# Reshaping an antibody against a phage connector protein

The binder covers a largely helical surface of the phage gp6-like head-tail connector protein, where hydrophobic side chains lie among charged ones.

Target: MLEIVKNRCGIAESVTVYDGDIDLYIKDCLADMAASGVPERLVTNSDDYEGVVTAVSLYVKAYLGNDRTDTEKYLQLYRKKVFRLSLEEGGS

Starting antibody Fv: VH: QVQLVQSGAEVKKPGASVKVSCKASGYTSTEYFMHWVRQAPGQGLEWMGRIALSSSRTKYAPRLQDRVTMTRDTSTSTVYMELSSLRSEDTAVYYCARQEVDEGFYWGQGTTVTVSS VL: DVVMTQSPLSLPVTLGQPASISCKSSQSYSPPVWQSGINWFQQRPGQSPRRLIYEASKRDSGVPDRFSGSGSGTDFTLKISRVEAEDVGVYYCMQSSQGPWTFGQGTRLEIK

Computed backbone of the complex, before any changes:
């Protein structure tokens, strides 16, 4: 997950100064998805689902940036994605 | 604009079941949850659960989980809430509430259910 | 279950004066509170509830700008800058961050 999210945020693999923060944001994000009603299978296998990867990437972009306007924009997109993931079937 | 119309008032005896319908009219999509919230006379609001319209996935309040069932009929744009093993404390106004992905939030008019011996 | 505690439970207010309703949660809403964790509803006498505020501070469509929400952590506030006669009713806070959704006890606003 970390490497995928760094790539989506335009952070080179060799740049490690943000890795600790990104890992915490990923953990918080997955917990938020579970609390929001995203099926457990999608949360526990998060790397396997493009929709989940997209949602996590939006969340991390919101908090890595320093611009409050961008933060609210990314969180709004994140909320819509989580809402749609929560509507999906939990099993195959 | 979405309008939610619920079925009419019901009078039931203890131990019976009740099934309340909530029909959407106007322009509708499947990207929504239907929630059910009840309000006992002179009391506050209690969330009962929700159904995802697109998948029929449900989540119920733990206190009601054994007695509540929510279903949908996509052909009529209707959602149902059924509460079994009724008790006098289930006397309440039952509301459906539609939560849309675009942050729309709409309430039905309420259905009074009275449980009396 | 997250417990939502409102104060005051009864709020008599003079027309044109401000009103403030407090809601405290048993759980803190710092990250991940950014997801529509705190909502405020108005229920006028004999009517269905109506959402006023979502995500702690965002006004719903058609809600007058005299209504505002604020707060973070465990402490949230609904404010009415100038109370009008049409504002009579019961106000509920609600948390939607965790299932089950839970409401505060309600605050009855009356004109005095």
């Amino acid at each position: 997950m970390l490497e995928i999210v760094k790539n989506r945020c335009g952070i080179a693999e060799s740049v490690t100064v943000y890795d600790g923060d990104i890992d915490l944001y990923i953990k918080d994000c997955l917990a938020d998805m579970a609390a929001s009603g995203v099926p457990e299978r999608l949360v526990t296998n998060s790397d396997d689902y493009e929709g989940v990867v997209t949602a996590v990437s939006l969340y991390v972009k919101a908090y890595l940036g320093n611009d409050r306007t961008d933060t609210e924009k990314y969180l709004q997109l994140y909320r819509k994605k989580v809402f749609r993931l929560s509507l999906e079937e939990g099993g195959s | 604009q979405v309008q939610l119309v619920q079925s009419g008032a019901e009078v039931k005896k203890p131990g019976a079941s009740v099934k309340v319908s909530c029909k959407a009219s106007g322009y509708t999509s499947t990207e929504y949850f239907m929630h059910w919230v009840r309000q006992a006379p002179g009391q506050g609001l209690e969330w009962m659960g929700r159904i995802a319209l697109s998948s029929s996935r449900t989540k119920y309040a733990p206190r009601l989980q054994d007695r509540v069932t929510m279903t949908r009929d996509t052909s009529t744009s209707t959602v149902y809430m059924e509460l079994s093993s009724l008790r006098s404390e289930d006397t309440a106004v039952y509301y459906c509430a539609r939560q849309e992905v675009d942050e729309g939030f709409y309430w039905g008019q309420g259905t009074t259910v009275t449980v009396s011996s | 279950d997250v417990v939502m505690t409102q104060s005051p439970l009864s709020l008599p207010v003079t027309l044109g004066q401000p009103a403030s309703i407090s809601c405290k949660s048993s759980q803190s809403y710092s990250p991940p509170v950014w997801q529509s964790g705190i909502n405020w509803f108005q229920q006028r006498p004999g009517q269905s509830p109506r959402r006023l505020i979502y995500e702690a501070s965002k006004r719903d469509s058609g809600v007058p700008d005299r209504f505002s929400g604020s707060g973070s952590g465990t402490d949230f506030t609904l404010k009415i800058s100038r109370v009008e006669a049409e504002d009579v009713g019961v106000y509920y806070c609600m948390q939607s961050s965790q299932g089950p959704w839970t409401f505060g006890q309600g605050t009855r606003l009356e004109i005095k």

Structures and binding outcomes alike come from computation, not measurement. Numbering is sequential along each chain. Binder residues are marked heavy or light; all others are the target's. The incumbent is the best design so far.

## Round 1: heavy Asp100, light Tyr37

Do aspartate in place of heavy Glu100 and tyrosine in place of light Gly37 compromise recognition? No, predicted recognition improves, and both carry forward.

Where glycine had no stable contact, the CDR-L1 tyrosine hydrogen-bonds to target Asp32 and packs against Asp32 and Arg79. Heavy position 100 grazes Phe83 either way, and heavy Asp102 loses its Lys80 salt bridge. Neither mutation is tested alone.

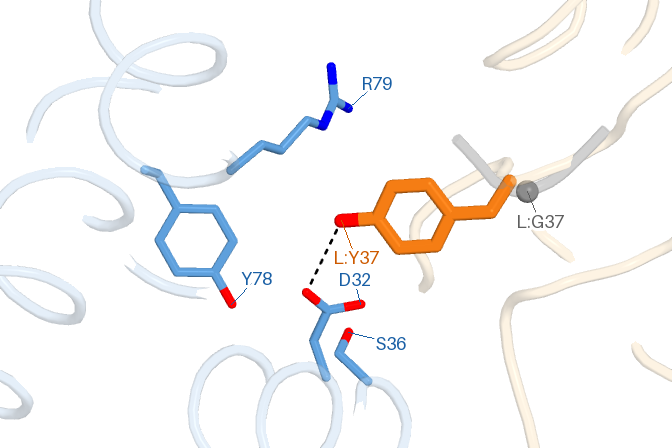
Light Gly37 (gray) becomes tyrosine (orange) beside target Asp32 and Arg79 (blue). In every panel, a dashed line is a polar contact in that particular model; some don't hold up in repeat predictions, and the text doesn't count them.

## Round 2: heavy Leu33, heavy Gly55

Are leucine in place of heavy Phe33 and glycine in place of heavy Ser55 bad news? Yes, predicted binding suffers badly.

The incumbent's phenylalanine rests against target Phe83, Ser86 and Leu87, and its serine hydrogen-bonds to Leu87's backbone. The variant cannot be placed reliably, leaving the cause open.

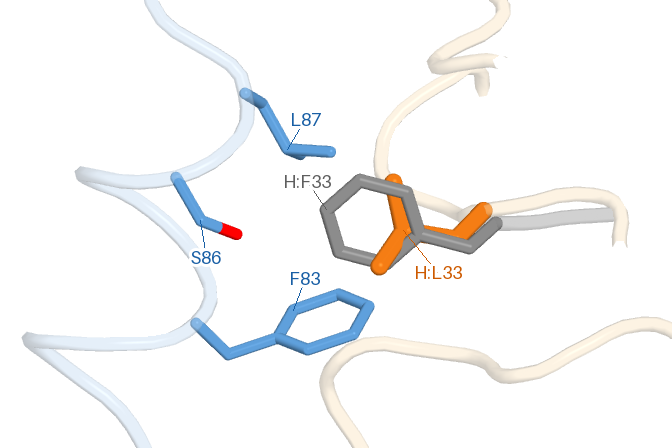
Leucine in place of heavy Phe33, with target Phe83, Ser86 and Leu87.

## Round 3: heavy Tyr31, light His35

Do tyrosine in place of heavy Glu31 and histidine in place of light Gln35 weaken or strengthen binding? They sharply weaken modelled binding.

The glutamate forms a salt bridge with target Arg84; the glutamine hydrogen-bonds to Tyr59, Tyr63 and Arg79. Losing either could matter, but no dependable pose emerges.

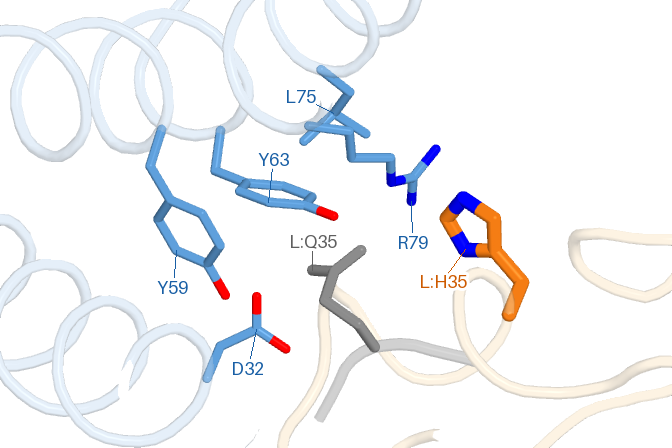
Histidine in place of light Gln35, overlaid on the earlier pose near target Tyr59, Tyr63 and Arg79.

## Round 4: light Tyr99

Any benefit from tyrosine in place of light Gly99? Yes, a predicted benefit, making a new incumbent.

This CDR-L3 glycine had no consistent contact, and tyrosine only brushes target Ala35, Ser36 and Gly37, too little to explain the gain.

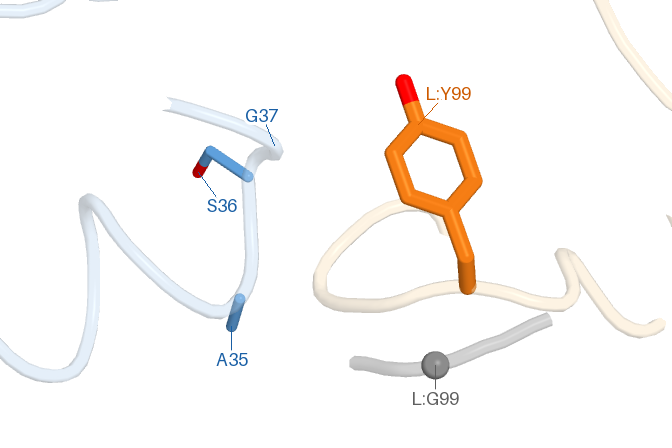
Tyrosine in place of light Gly99, with target Ala35, Ser36 and Gly37.

## Round 5: light Leu99

Does leucine in place of light Tyr99 compromise recognition? Yes, predicted recognition declines.

Leucine skims only target Ala35, and heavy Arg57 loses its hydrogen bond to Glu88's backbone. The ring's longer reach may suit this spot.

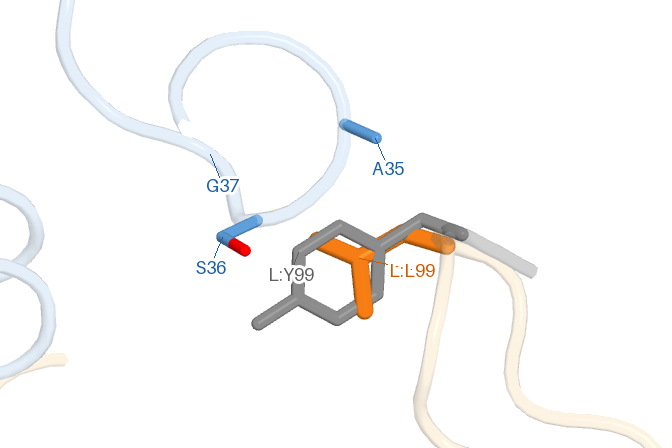
Leucine in place of light Tyr99, with target Ala35, Ser36 and Gly37.

## Round 6: heavy Thr102, light Ile33

Are threonine in place of heavy Asp102 and isoleucine in place of light Val33 bad news? Yes, computed binding suffers.

Threonine loses the salt bridge to target Lys80, present again in this incumbent. Valine grazed Asp28, whereas isoleucine packs against Asp32, Tyr59, Leu75 and Tyr78. More packing does not guarantee improvement.

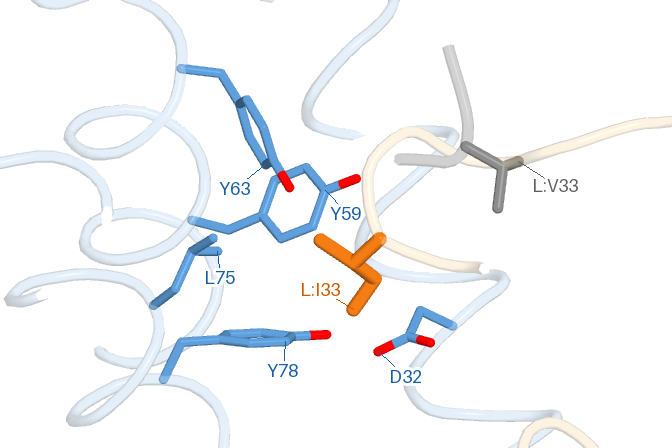
Isoleucine in place of light Val33 near target Tyr59 and Tyr78, with the old binder overlaid on the new pose.

## Round 7: heavy Ser57

Does serine in place of heavy Arg57 weaken or strengthen binding? It strengthens predicted binding and is kept.

This CDR-H2 arginine hydrogen-bonded to the target backbone at Gly37, Ser86 and Glu88. Serine merely skims Glu88 through Gly90, while light Tyr37 regains packing against Arg79. Less bulk may let the antibody settle better.

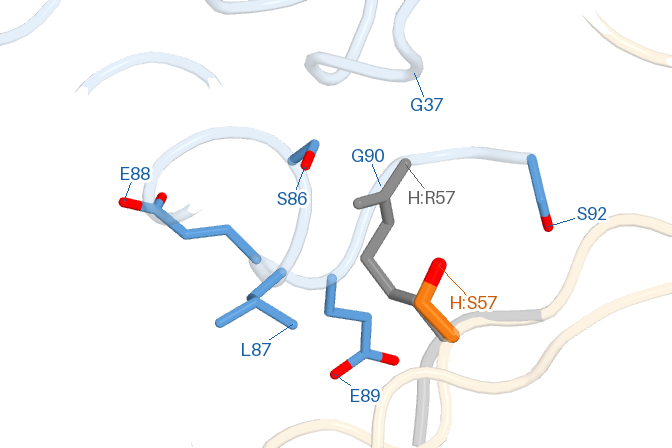
Serine in place of heavy Arg57, with target Gly37, Ser86 and Glu88.

## Round 8: heavy Glu30, Leu33 and Ala57

Any benefit from glutamate in place of heavy Thr30, leucine in place of heavy Phe33 and alanine in place of heavy Ser57? Yes, a computed benefit; all three carry forward.

Heavy position 30 makes no lasting contact, and heavy 57 stays peripheral. Leucine retains packing against target Phe83 and Leu87, though not Ser86. Its acceptance here casts suspicion on round 2's glycine, although the backgrounds differ.

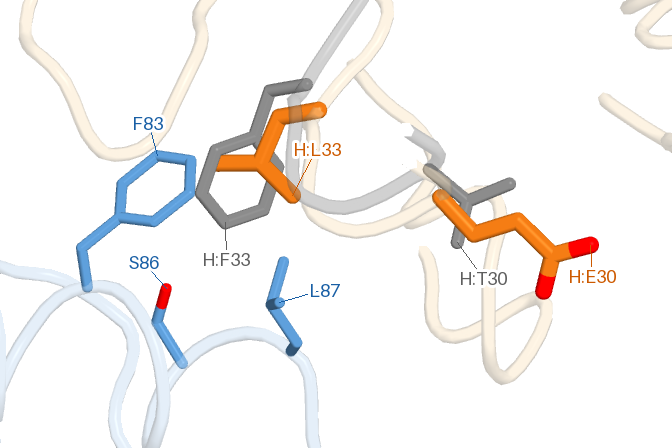
Leucine and glutamate in place of heavy Phe33 and Thr30, with target Phe83 and Leu87.

## Round 9: light Lys31

Does lysine in place of light Pro31 compromise recognition? No, predicted recognition is about the same, so the incumbent stays.

Proline grazes target Tyr63; lysine forms a salt bridge with Asp28. The cost of shedding water or loosening CDR-L1 may offset that pairing.

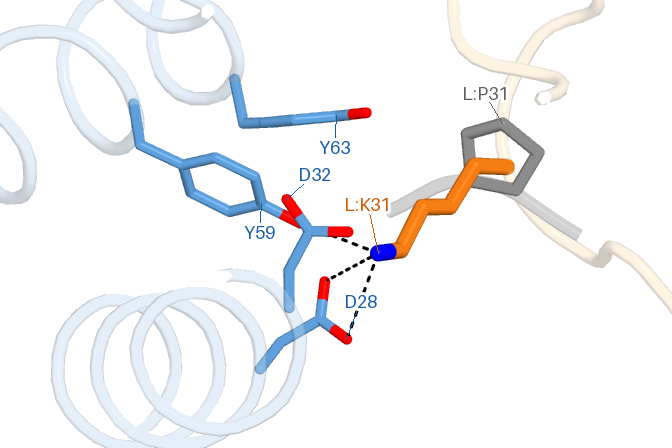
Lysine in place of light Pro31, with target Asp28 and Tyr63.

## Round 10: heavy Ser32 and Tyr57, light Asp37

Are serine in place of heavy Tyr32, tyrosine in place of heavy Ala57 and aspartate in place of light Tyr37 bad news? Yes, modelled binding suffers greatly.

Heavy position 32 still brushes target Phe83 and Leu87. Heavy Tyr57 adds packing against Pro39 and Glu88 through Gly90, while light Asp37 loses tyrosine's faint contacts. Restored bulk or repulsion from target Asp32 could contribute.

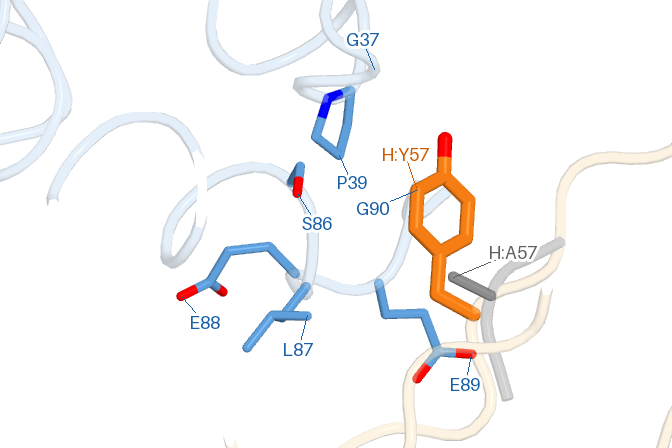
Tyrosine in place of heavy Ala57, with target Pro39, Glu88 and Glu89.

## Round 11: heavy Ile52

Does isoleucine in place of heavy Ala52 weaken or strengthen binding? It severely weakens predicted binding.

Alanine sits against target Leu87, probably leaving no room for a branched replacement. The variant gives no trustworthy pose to confirm this.

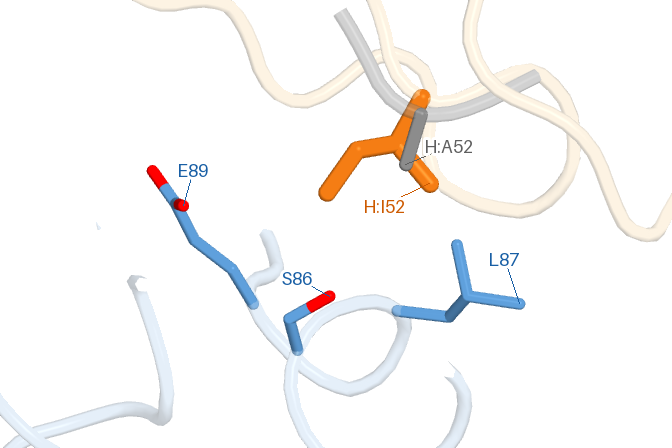
Isoleucine in place of heavy Ala52, with target Leu87.

## Round 12: heavy Ile33 and Thr54, light Thr33

Any benefit from isoleucine in place of heavy Leu33, with threonine in place of both heavy Ser54 and light Val33? None; the combination is a predicted liability.

Isoleucine preserves packing against target Phe83 and Leu87. Heavy Thr54 gains a hydrogen bond to Leu87's backbone, and light Thr33 newly brushes Tyr59 and Tyr63. These contacts leave the decline unexplained.

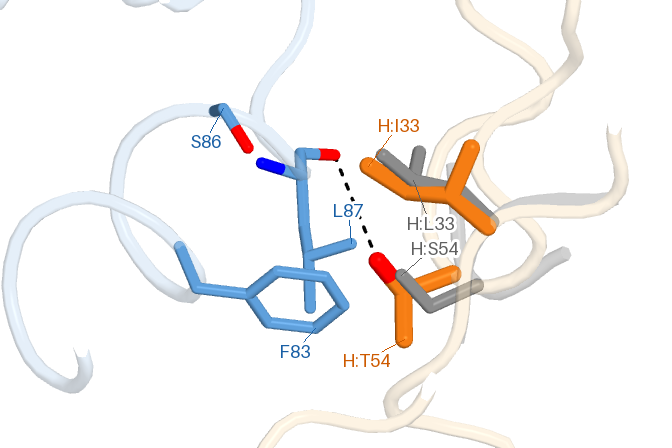
Isoleucine and threonine in place of heavy Leu33 and Ser54, with target Phe83 and Leu87.

## Round 13: heavy Ile55

Does isoleucine in place of heavy Ser55 compromise recognition? Yes, computed recognition falls steeply.

Isoleucine lacks a hydroxyl to reproduce serine's hydrogen bond to the target backbone at Leu87. That is a plausible cause, though the variant's placement is uncertain.

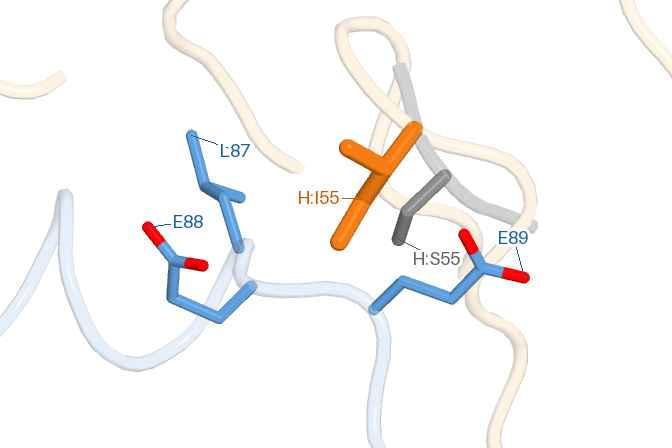
Isoleucine in place of heavy Ser55, with target Leu87, Glu88 and Glu89.

## Round 14: heavy Trp101

Is tryptophan in place of heavy Val101 bad news? Yes, predicted binding suffers heavily.

Both side chains pack against target Lys80, Phe83 and Arg84, so the contacts offer no explanation. The large ring may fit awkwardly in CDR-H3.

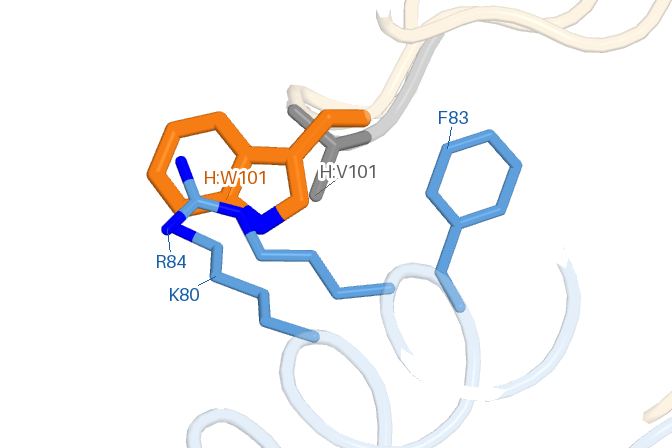
Tryptophan in place of heavy Val101, with target Lys80, Phe83 and Arg84.

## Round 15: heavy Val33, light Leu31

Do valine in place of heavy Leu33 and leucine in place of light Pro31 weaken or strengthen binding? They weaken modelled binding.

Valine keeps target Phe83 but loses Leu87, perhaps being too short. Light Leu31 trades a glancing Tyr63 contact for packing against charged Asp28. Either could be responsible.

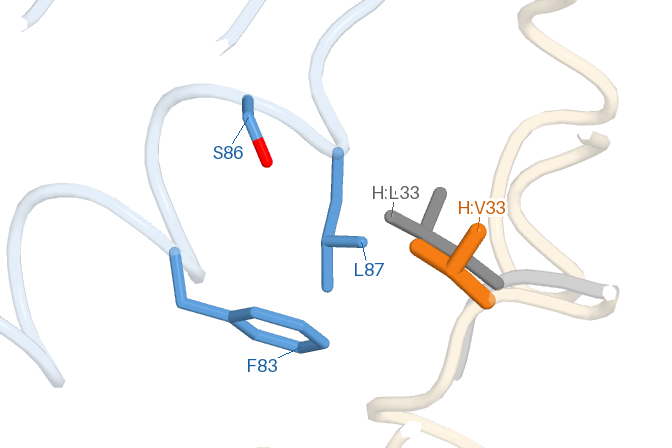
Valine in place of heavy Leu33, with target Phe83 and Leu87.

## Round 16: heavy Gln50 and Trp101, light Glu37

Any benefit from glutamine in place of heavy Arg50, tryptophan in place of heavy Val101 and glutamate in place of light Tyr37? None; they are a large predicted liability.

Glutamine loses the hydrogen bond to target Ser86's backbone, tryptophan loses Arg84 packing, and glutamate finds no stable partner. Tryptophan is costly alone, so the others' roles remain unclear.

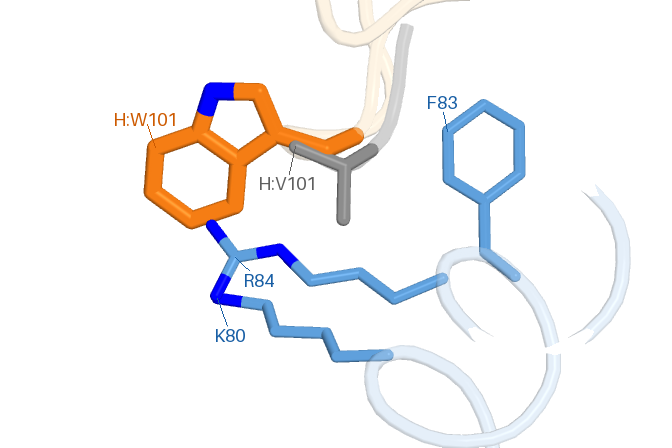
Tryptophan in place of heavy Val101, with target Lys80, Phe83 and Arg84.

## Round 17: heavy Trp31

Does tryptophan in place of heavy Glu31 compromise recognition? Yes, predicted recognition drops sharply.

Packing against target Leu87 survives, but the salt bridge and packing with Arg84 vanish, suggesting that this CDR-H1 position needs its negative charge.

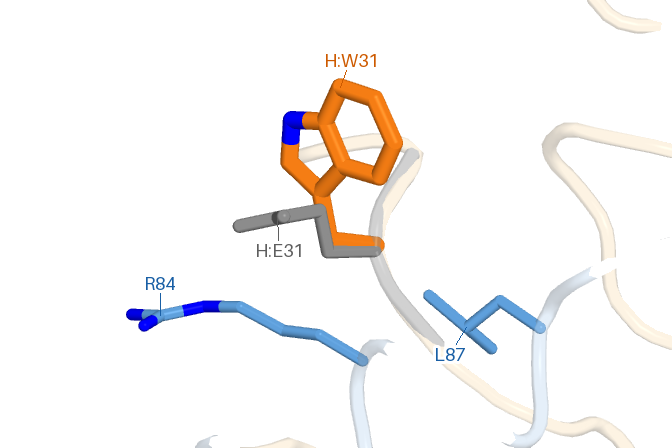
Tryptophan in place of heavy Glu31, with target Arg84 and Leu87.

## Round 18: heavy Met55, light Leu37 and Arg97

Are methionine in place of heavy Ser55, leucine in place of light Tyr37 and arginine in place of light Ser97 bad news? Yes, computed binding suffers severely.

Methionine forfeits the hydrogen bond to target Leu87, while leucine packs against Arg79. Arginine pairs with Asp32 but approaches positively charged Arg79, which loses its salt bridge to light Glu55. The polar losses may outweigh the gains.

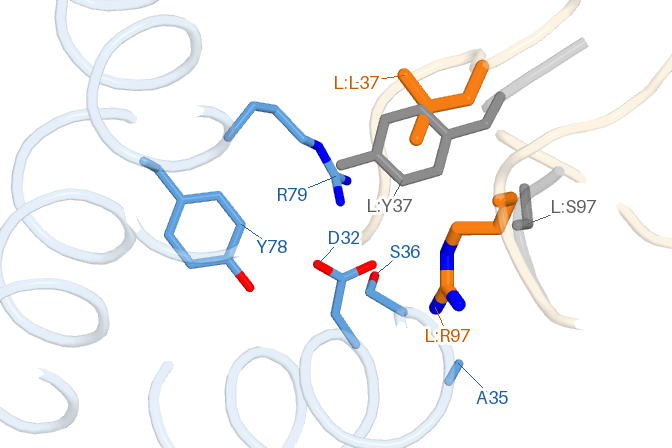
Arginine and leucine in place of light Ser97 and Tyr37, with target Asp32 and Arg79.

## What this target favors

The round 8 design is best overall, with far better predicted binding than the start and a confidently modelled interface. It carries heavy Glu30, Leu33, Ala57 and Asp100, plus light Tyr37 and Tyr99.

Its sequence: VH: QVQLVQSGAEVKKPGASVKVSCKASGYTSEEYLMHWVRQAPGQGLEWMGRIALSSSATKYAPRLQDRVTMTRDTSTSTVYMELSSLRSEDTAVYYCARQDVDEGFYWGQGTTVTVSS VL: DVVMTQSPLSLPVTLGQPASISCKSSQSYSPPVWQSYINWFQQRPGQSPRRLIYEASKRDSGVPDRFSGSGSGTDFTLKISRVEAEDVGVYYCMQSSQYPWTFGQGTRLEIK

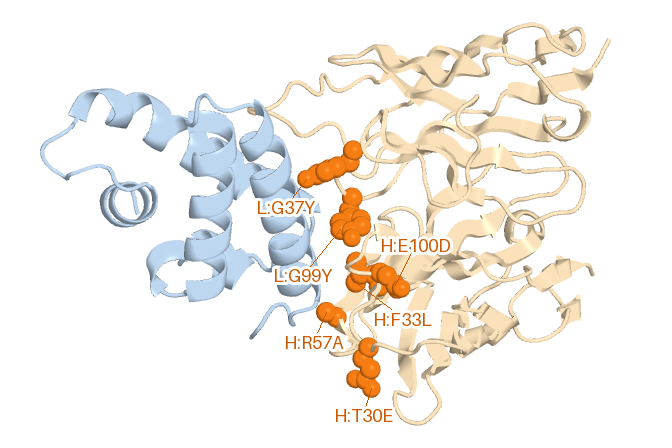
The whole complex, with the target pale blue, the binder pale orange and side chains changed from the start as orange spheres.

The predictions favor modest hydrophobic side chains around target Phe83 and Leu87: heavy Leu33, Ala52 and Val101. Polar partners border them. Heavy Glu31 pairs with target Arg84, while heavy Ser55 and Arg50 hydrogen-bond to the target backbone. Light Glu55 and Lys58 pair with target Arg79 and Glu72, though neither is varied.

The predictions also favor a small residue at heavy 57, tyrosine at light 99 and, less certainly, tyrosine at light 37. They disfavor bulk at heavy 52 or 101, aromatics at heavy 31 and losing the hydroxyl at heavy 55.